An arginine on a helix of the target, a DUF982 domain-containing protein from Bradyrhizobium, stood in the middle of the site that a nanobody was designed against. Around it lay helical alanines, two lysines and a hydrophobic patch extending onto neighbouring strands.

Target sequence: MFVVRLKRPNEDFDFKTFDSAKAALARFRAAQKLLIDGGLEGCALFEARAGDAESAVAMVNQGTAVLIDSNLGSGAPPQTSARTA

Starting nanobody: DVQLVESGGGLVNPGGSLRLSCAASGRTISSYAMGWFRQAPGKEREFVVAISSGGTTKDAVSLEGRFTISRDNAKNTVYLQINSLRPEDTAVYYCASDDWLRDYLSPDEDNYDYWGQGTLVTVSS

Backbone model:
């Protein structure tokens, strides 16, 4: 299973689980856009080898799920790597 | 759970206008992101326009601003105004909603959990 975890201001973590990597990635990409717009403090995408949603979320909370990608709302300035030939 | 029912589809002449309605029941949609998608015969479903819970809108650039979404929270209803209708606008139009990423307007159908059954719009050629 896959898990997307959000951190909204002044709220606990919020989780959504997915059977499909495609659906999970779509939600994570949307969360990244919302984070850039200032609506989130963080978002993360995990893979959890679990048979149901409660177990998948438990693995994320216990640190036994595989982190695929994550972002924080208080970011460093964008890195610029432009080079002239 | 929320149920969405589209209405207002029909046969229209090119250059005409049409307003579609999406009536929601089961839950109040004032805090939901709402969107319109369409599927022409033999094509994949495509994004048309969406409105956030805060009232911000986003439309598909390829549609050249001919499609306008609006929300009436008192009636628990979302509308799609379609102007300057063309034969290529012939499609089944779907209303969709999302209550998880309410402030983000996604063009990706995978970000909408609740869908209507659709209403057919046919533009004569």
């Amino acid at each position: 299973m896959f898990v997307v975890r959000l951190k909204r201001p002044n709220e606990d973590f919020d989780f959504k689980t997915f059977d499909s990597a495609k659906a999970a990635l779509a939600r994570f990409r949307a969360a990244q856009k919302l984070l850039i717009d200032g609506g989130l403090e963080g978002c993360a995408l995990f893979e959890a080898r679990a048979g149901d949603a409660e177990s998948a979320v438990a693995m994320v909370n216990q640190g036994t799920a595989v982190l695929i990608d994550s972002n924080l709302g208080s970011g460093a300035p964008p890195q610029t790597s432009a080079r002239t030939a | 759970d929320v149920q969405l029912v589209e209405s207002g589809g029909g046969l229209v002449n090119p250059g005409g206008s049409l307003r579609l309605s999406c009536a929601a029941s089961g839950r109040t949609i004032s805090s939901y992101a709402m969107g319109w998608f369409r599927q022409a015969p033999g094509k994949e479903r495509e994004f048309v326009v969406a409105i956030s819970s805060g009232g911000t809108t986003k439309d598909a650039v390829s549609l050249e601003g001919r499609f306008t979404i609006s929300r009436d929270n008192a009636k628990n209803t979302v509308y799609l105004q379609i102007n300057s209708l063309r034969p290529e606008d012939t499609a089944v139009y779907y209303c969709a909603s999302d209550d998880w990423l309410r402030d983000y307007l996604s063009p990706d159908e995978d970000n909408y959990d609740y869908w209507g059954q659709g209403t057919l719009v046919t533009v004569s050629s």

All structures and outcomes here came from computation, and nothing was measured. Residues are numbered sequentially along each chain, without an antibody numbering scheme.

The starting nanobody met the target through CDR3. Its D98, N111 and D113 gathered around that arginine, the target's R27, while D110 paired with the target's K22, and W100, L101 and Y104 supplied nonpolar contact. Each step mutated the best design so far and was compared with it. All mutations are in the nanobody.

## Step 1: D98→N

D98, in CDR3, formed a salt bridge with the target's R27. Changing it to asparagine made the design rank worse, so aspartate stayed. N98 only grazed R27, although the nanobody's L101 and N111 made new contacts with that arginine. Asparagine has nearly the same shape but no charge, which suggests that the charge mattered.

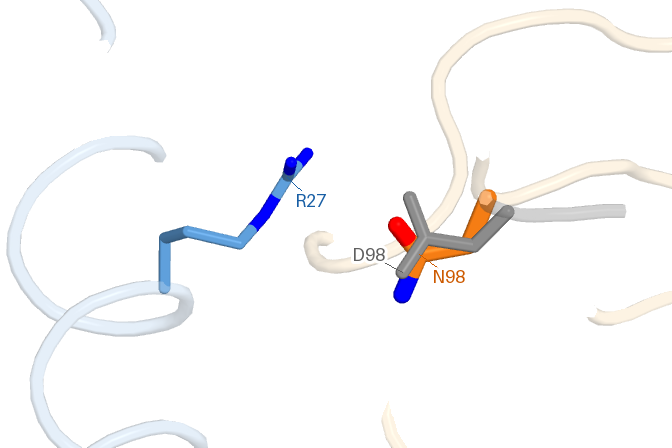
D98→N beside R27, with the old side chain in gray, the new one in orange and the target in blue. These views use one predicted model apiece and draw its polar contacts as dashes; the text counts only contacts that most of the models share.

## Step 2: W100→D and L101→Y

W100 lay against the target's V4, L6, D14, F15, K16 and R27, and made hydrogen bonds to D14 and, through the backbone, to R8. L101 touched the target's L6 and A30. With both replaced, predicted binding was far weaker, and the pair was dropped. The variant could not be placed reliably. Losing the broad indole ring was a plausible cause, though the tyrosine may have contributed.

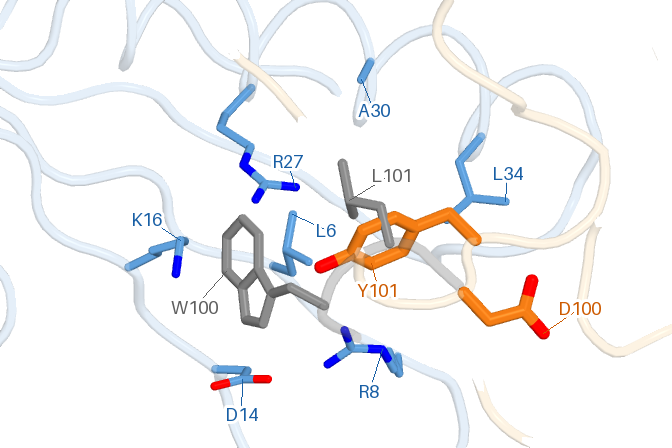
W100→D and L101→Y laid onto the earlier design's pose, with the target's L6, R8, D14, K16, R27, A30 and L34.

## Step 3: W100→N

Here W100, which spanned the target's strands and reached R27, was changed alone. The design ranked far worse, and tryptophan was retained. No trustworthy pose emerged. Asparagine can donate a hydrogen bond, but is probably too small and polar to cover the same surface.

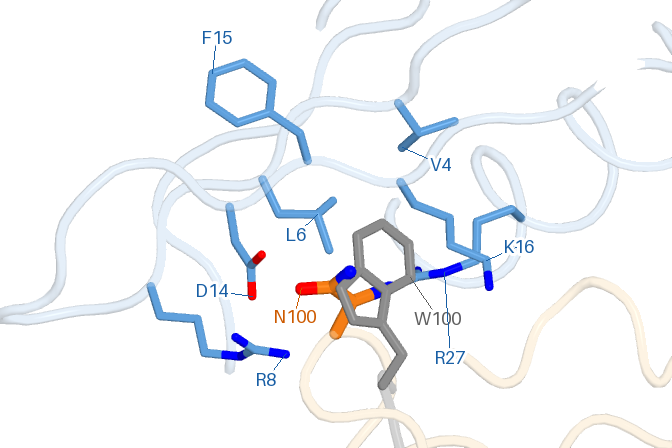
W100→N with the target's V4, L6, R8, D14, F15, K16 and R27.

## Step 4: D113→G

D113, late in CDR3, formed salt bridges with the target's K16 and R27. Glycine there gave far weaker predicted binding and was not kept. The nanobody's position became uncertain. The mutation removed a carboxylate that linked a target strand to the helix, and it may also have loosened the loop.

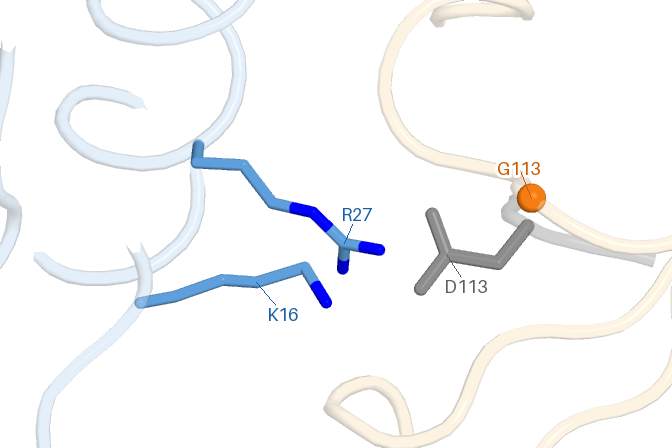
D113→G laid onto the earlier design's pose, with the target's K16 and R27.

## Step 5: S53→G

S53 sat in CDR2 and had no lasting contact with the target. The glycine variant ranked better and became the best design so far. G53 did not engage the target either, so the contacts offered no explanation. Glycine allows backbone angles that serine disfavors, which might have suited the loop.

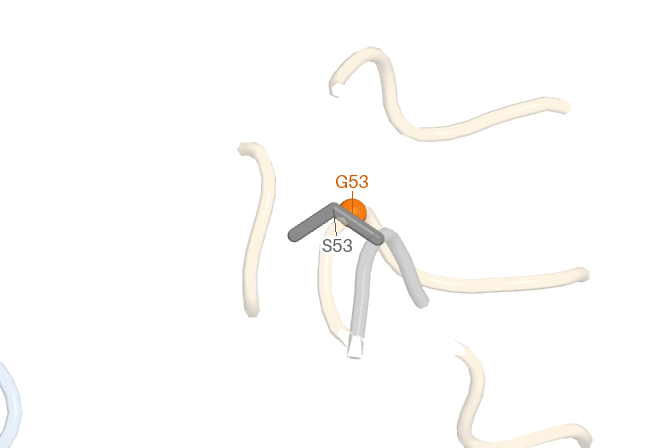
S53→G, with no target residue close enough to be drawn.

## Step 6: D98→G and D110→E

Both of these CDR3 aspartates made salt bridges, D98 with the target's R27 and D110 with its K22. D110 also rested against the target's A26. Predicted binding fell a long way, and neither mutation was carried forward. The model found no dependable arrangement for the complex. Losing the charge at 98 may have been enough, leaving the effect of the longer acid at 110 unknown.

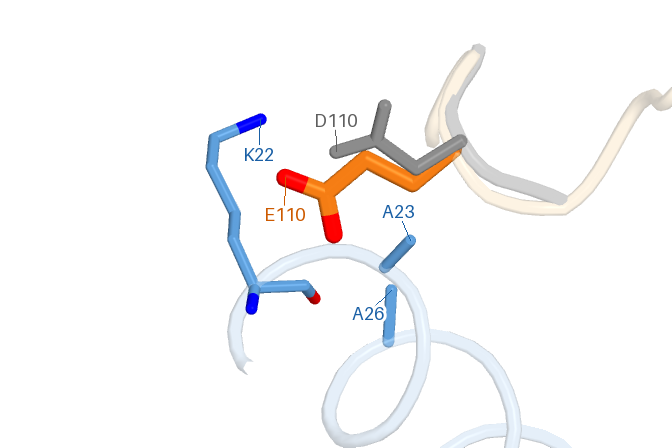
D110→E laid onto the earlier design's pose, with the target's K22, A23 and A26.

## Step 7: Y32→D and Y104→H

Y32, in CDR1, made no steady contact, whereas Y104, in CDR3, leaned on the target's A30 and K33. Together the mutations strengthened predicted binding, and both were kept.

D32 stayed clear of the target, and H104 only brushed its R27 and L34. Elsewhere, the nanobody's L101 gained contact with L34, and its D110 with A23. The smaller ring may have let CDR3 settle against the helix, or the added acid may have suited this basic site. Neither mutation was tested alone.

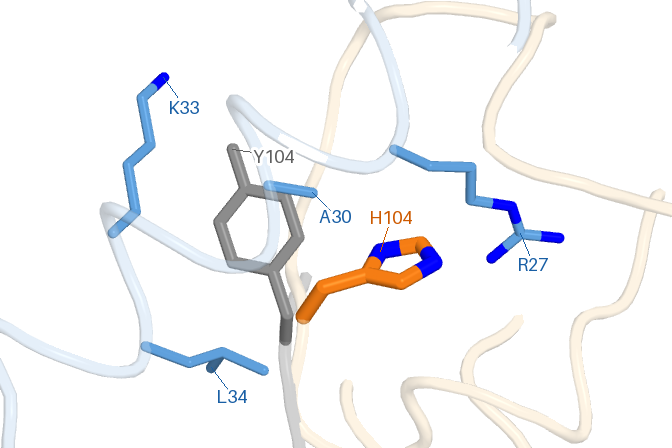
Y104→H with the target's R27, A30, K33 and L34.

## Step 8: T56→S

T56 was another CDR2 residue with no regular target contact. Serine left the ranking about the same, and the best design so far kept threonine. S56 also stayed off the interface, where the loss of a methyl group would be expected to matter little.

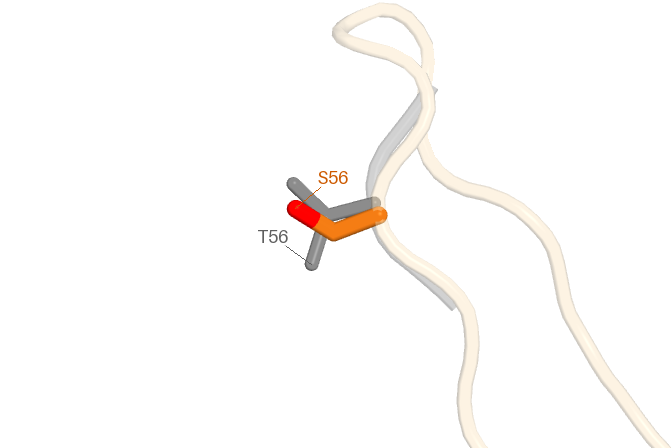
T56→S, with no target residue near enough to show.

## Step 9: D98→W and L101→M

D98 still paired with the target's R27, and L101 now nestled among the target's L6, A30, A31 and L34. This double mutant ranked far worse and was set aside. Its binding mode was unresolved. Tryptophan put bulk where a charge had been, and flexible methionine may have fitted less snugly than leucine, but the effects could not be separated.

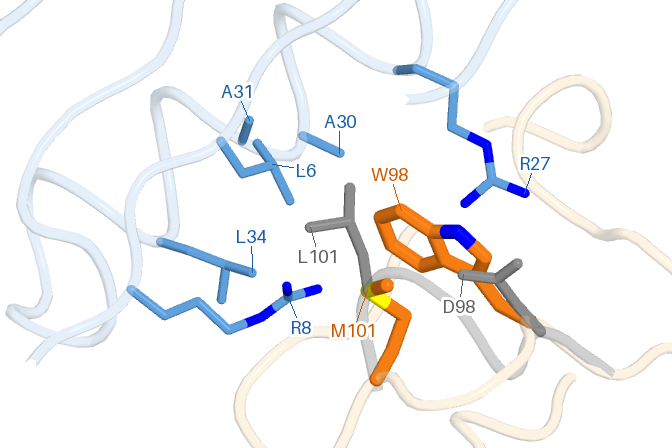
L101→M and D98→W laid onto the earlier design's pose, with the target's L6, R8, R27, A30, A31 and L34.

## Step 10: S52→N and R102→P

Neither S52 in CDR2 nor R102 in CDR3 touched the target consistently. Predicted binding was stronger with the two mutations, and this became the best design so far. The new residues made no steady contacts that would account for it. Proline might have stiffened the loop beside W100 and L101, and removing arginine might have eased repulsion from the basic site, but N52 could also have been responsible.

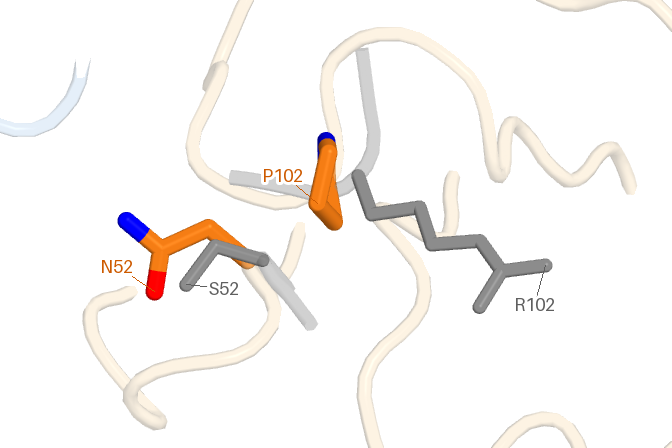
S52→N and R102→P, with no target residue close enough to be drawn.

## Step 11: L101→F and D108→I

L101 filled the patch formed by the target's L6, A30, A31 and L34, while D108, also in CDR3, skimmed the target's K22 and A26. The result ranked far worse, so both original residues stayed. No reliable complex was predicted. Phenylalanine may have been too large for the patch, or isoleucine may have cost a useful charge near K22.

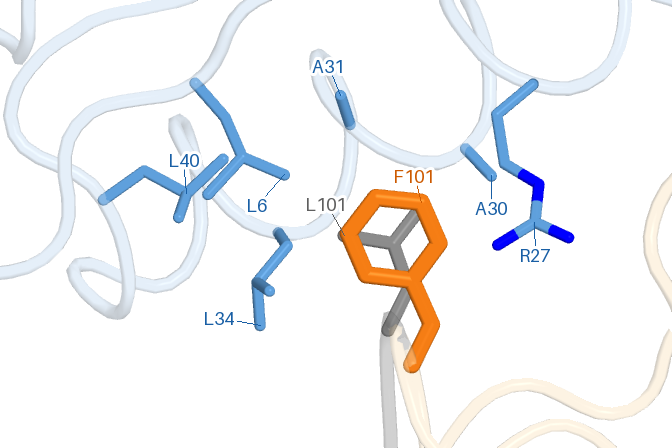
L101→F with the target's L6, R27, A30, A31, L34 and L40.

## Step 12: D103→G and N111→F

In CDR3, D103 rested on the target's L34. N111 hydrogen-bonded to the backbone of the target's A26, lay against R27 and made a backbone hydrogen bond with that arginine. Replacing both weakened predicted binding greatly, and the pair was discarded.

G103 hardly reached L34. F111 lay over A26, R27 and A30 and kept the backbone bond to R27, but lost the bond to A26. The nanobody's H104 and D110 gained contacts, yet D98 lost its salt bridge, W100 its contact with R27, and L101 its contact with A30. The ring may have disturbed the arrangement around R27, although the glycine could have shared in this.

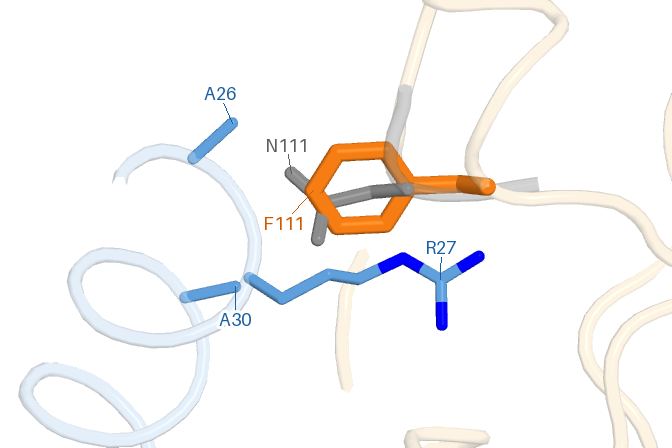
N111→F with the target's A26, R27 and A30.

## Step 13: D98→A and N111→L

This step put nonpolar side chains in place of two partners of the target's R27: the salt-bridging D98, and N111, which also bonded to the A26 backbone. The variant ranked far below the best design so far and went no further. It could not be positioned with confidence. Leucine is close to asparagine in size, but neither new side chain could supply the polar interactions that were removed.

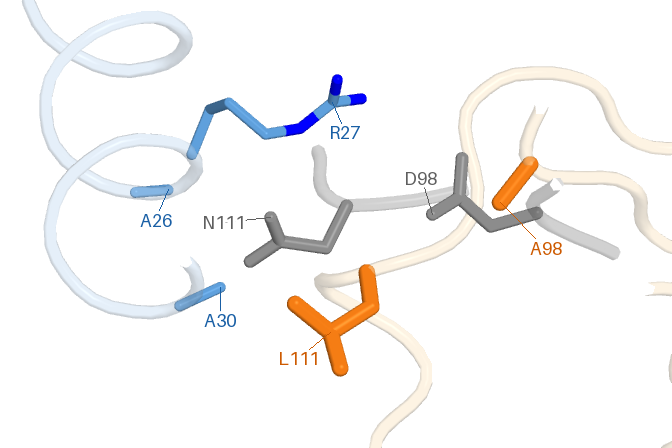
N111→L and D98→A with the target's A26, R27 and A30.

## Step 14: D98→T and N111→R

The same pair, which held the target's R27 and A26, was changed to polar residues. Predicted binding was again far weaker, and the mutations were dropped. The pose remained uncertain. Threonine lacked the negative charge, and the new arginine probably brought an unwelcome positive one close to R27.

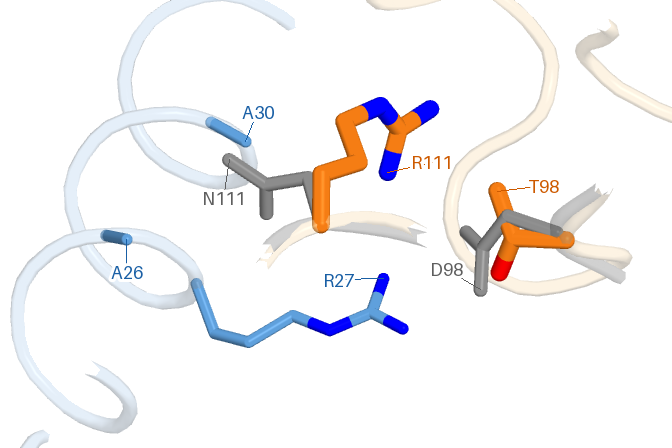
N111→R and D98→T laid onto the earlier design's pose, with the target's A26, R27 and A30.

## Step 15: D98→N

The mutation from step 1 was repeated on the updated design, where D98 still formed its salt bridge with the target's R27. This time it ranked far worse, and aspartate again stayed.

N98 made only glancing contact with R27. The nanobody's L101 shifted from L6 toward R27, D103 left L34, and N111 lost its bond to the A26 backbone, while H104 picked up A30 and K33. The salt bridge thus appeared to help hold the rest of CDR3 in place.

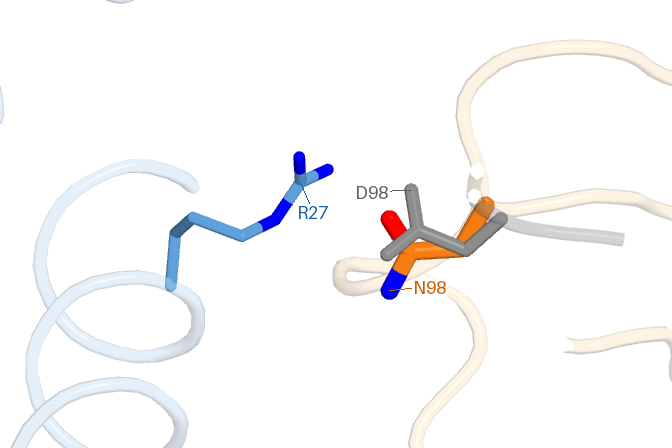
D98→N with the target's R27.

## Step 16: N111→E

N111, bonded to the target's A26 backbone and to R27, was now mutated alone. Glutamate made predicted binding much weaker and was not adopted.

E111 touched A26 and R27 and retained the backbone bond to R27, and the nanobody's H104 gained contact with A30, K33 and L34. However, the bond to A26 was gone and no salt bridge replaced it. A carboxylate cannot donate a hydrogen bond to a backbone carbonyl, so a short amide probably suited this spot better than another acid.

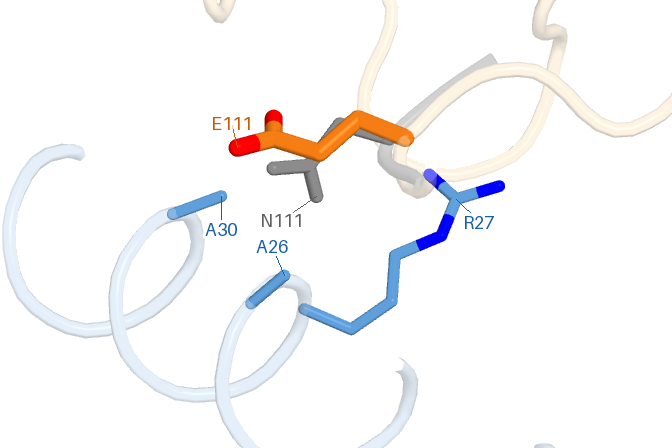
N111→E with the target's A26, R27 and A30.

## Step 17: W100→E

W100 still covered the target's V4, L6, D14, F15, K16 and R27, with hydrogen bonds to R8 and D14. With glutamate, the design ranked far worse, so tryptophan remained. No convincing pose was found. Despite the basic residues nearby, an acid apparently could not replace the ring's surface, and it may have been repelled by D14.

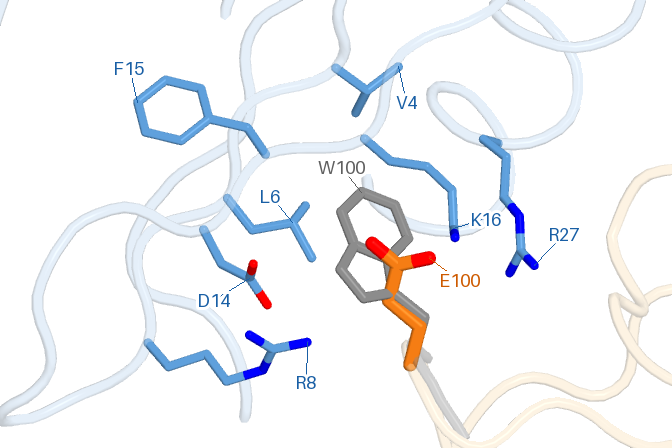
W100→E laid onto the earlier design's pose, with the target's V4, L6, R8, D14, F15, K16 and R27.

## What the target wants from a binder

The best design overall came from step 10 and carried Y32→D, S52→N, S53→G, R102→P and Y104→H. It ranked far better than the start, and its interface was predicted with confidence.

Final nanobody: DVQLVESGGGLVNPGGSLRLSCAASGRTISSDAMGWFRQAPGKEREFVVAINGGGTTKDAVSLEGRFTISRDNAKNTVYLQINSLRPEDTAVYYCASDDWLPDHLSPDEDNYDYWGQGTLVTVSS

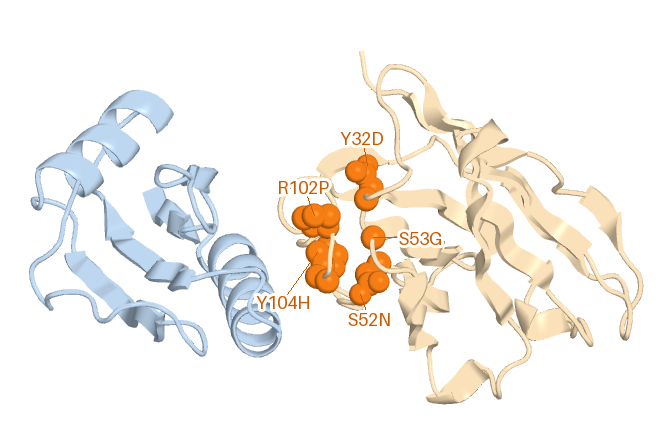
The whole final complex, with the target in pale blue, the nanobody in pale orange and the side chains that differ from the start as orange spheres.

The predictions favored a CDR3 built around the target's R27, with aspartate at 98 to pair with it, aspartate at 113 to bridge it and K16, and asparagine at 111 to bond to the A26 backbone. They also favored tryptophan at 100, spread across the target's strands. Leucine at 101 suited the patch of L6, A30, A31 and L34, D110 paired with K22, and D103 rested on L34, although these three positions were only changed alongside others.

The changes to avoid, by these predictions, were removing the charge at 98 or 113, putting a smaller polar residue at 100, and replacing the amide at 111 with an acid or, less certainly, a hydrophobic or basic side chain. The predicted gains came from steps that left this core intact and mutated residues at its edge or away from the target.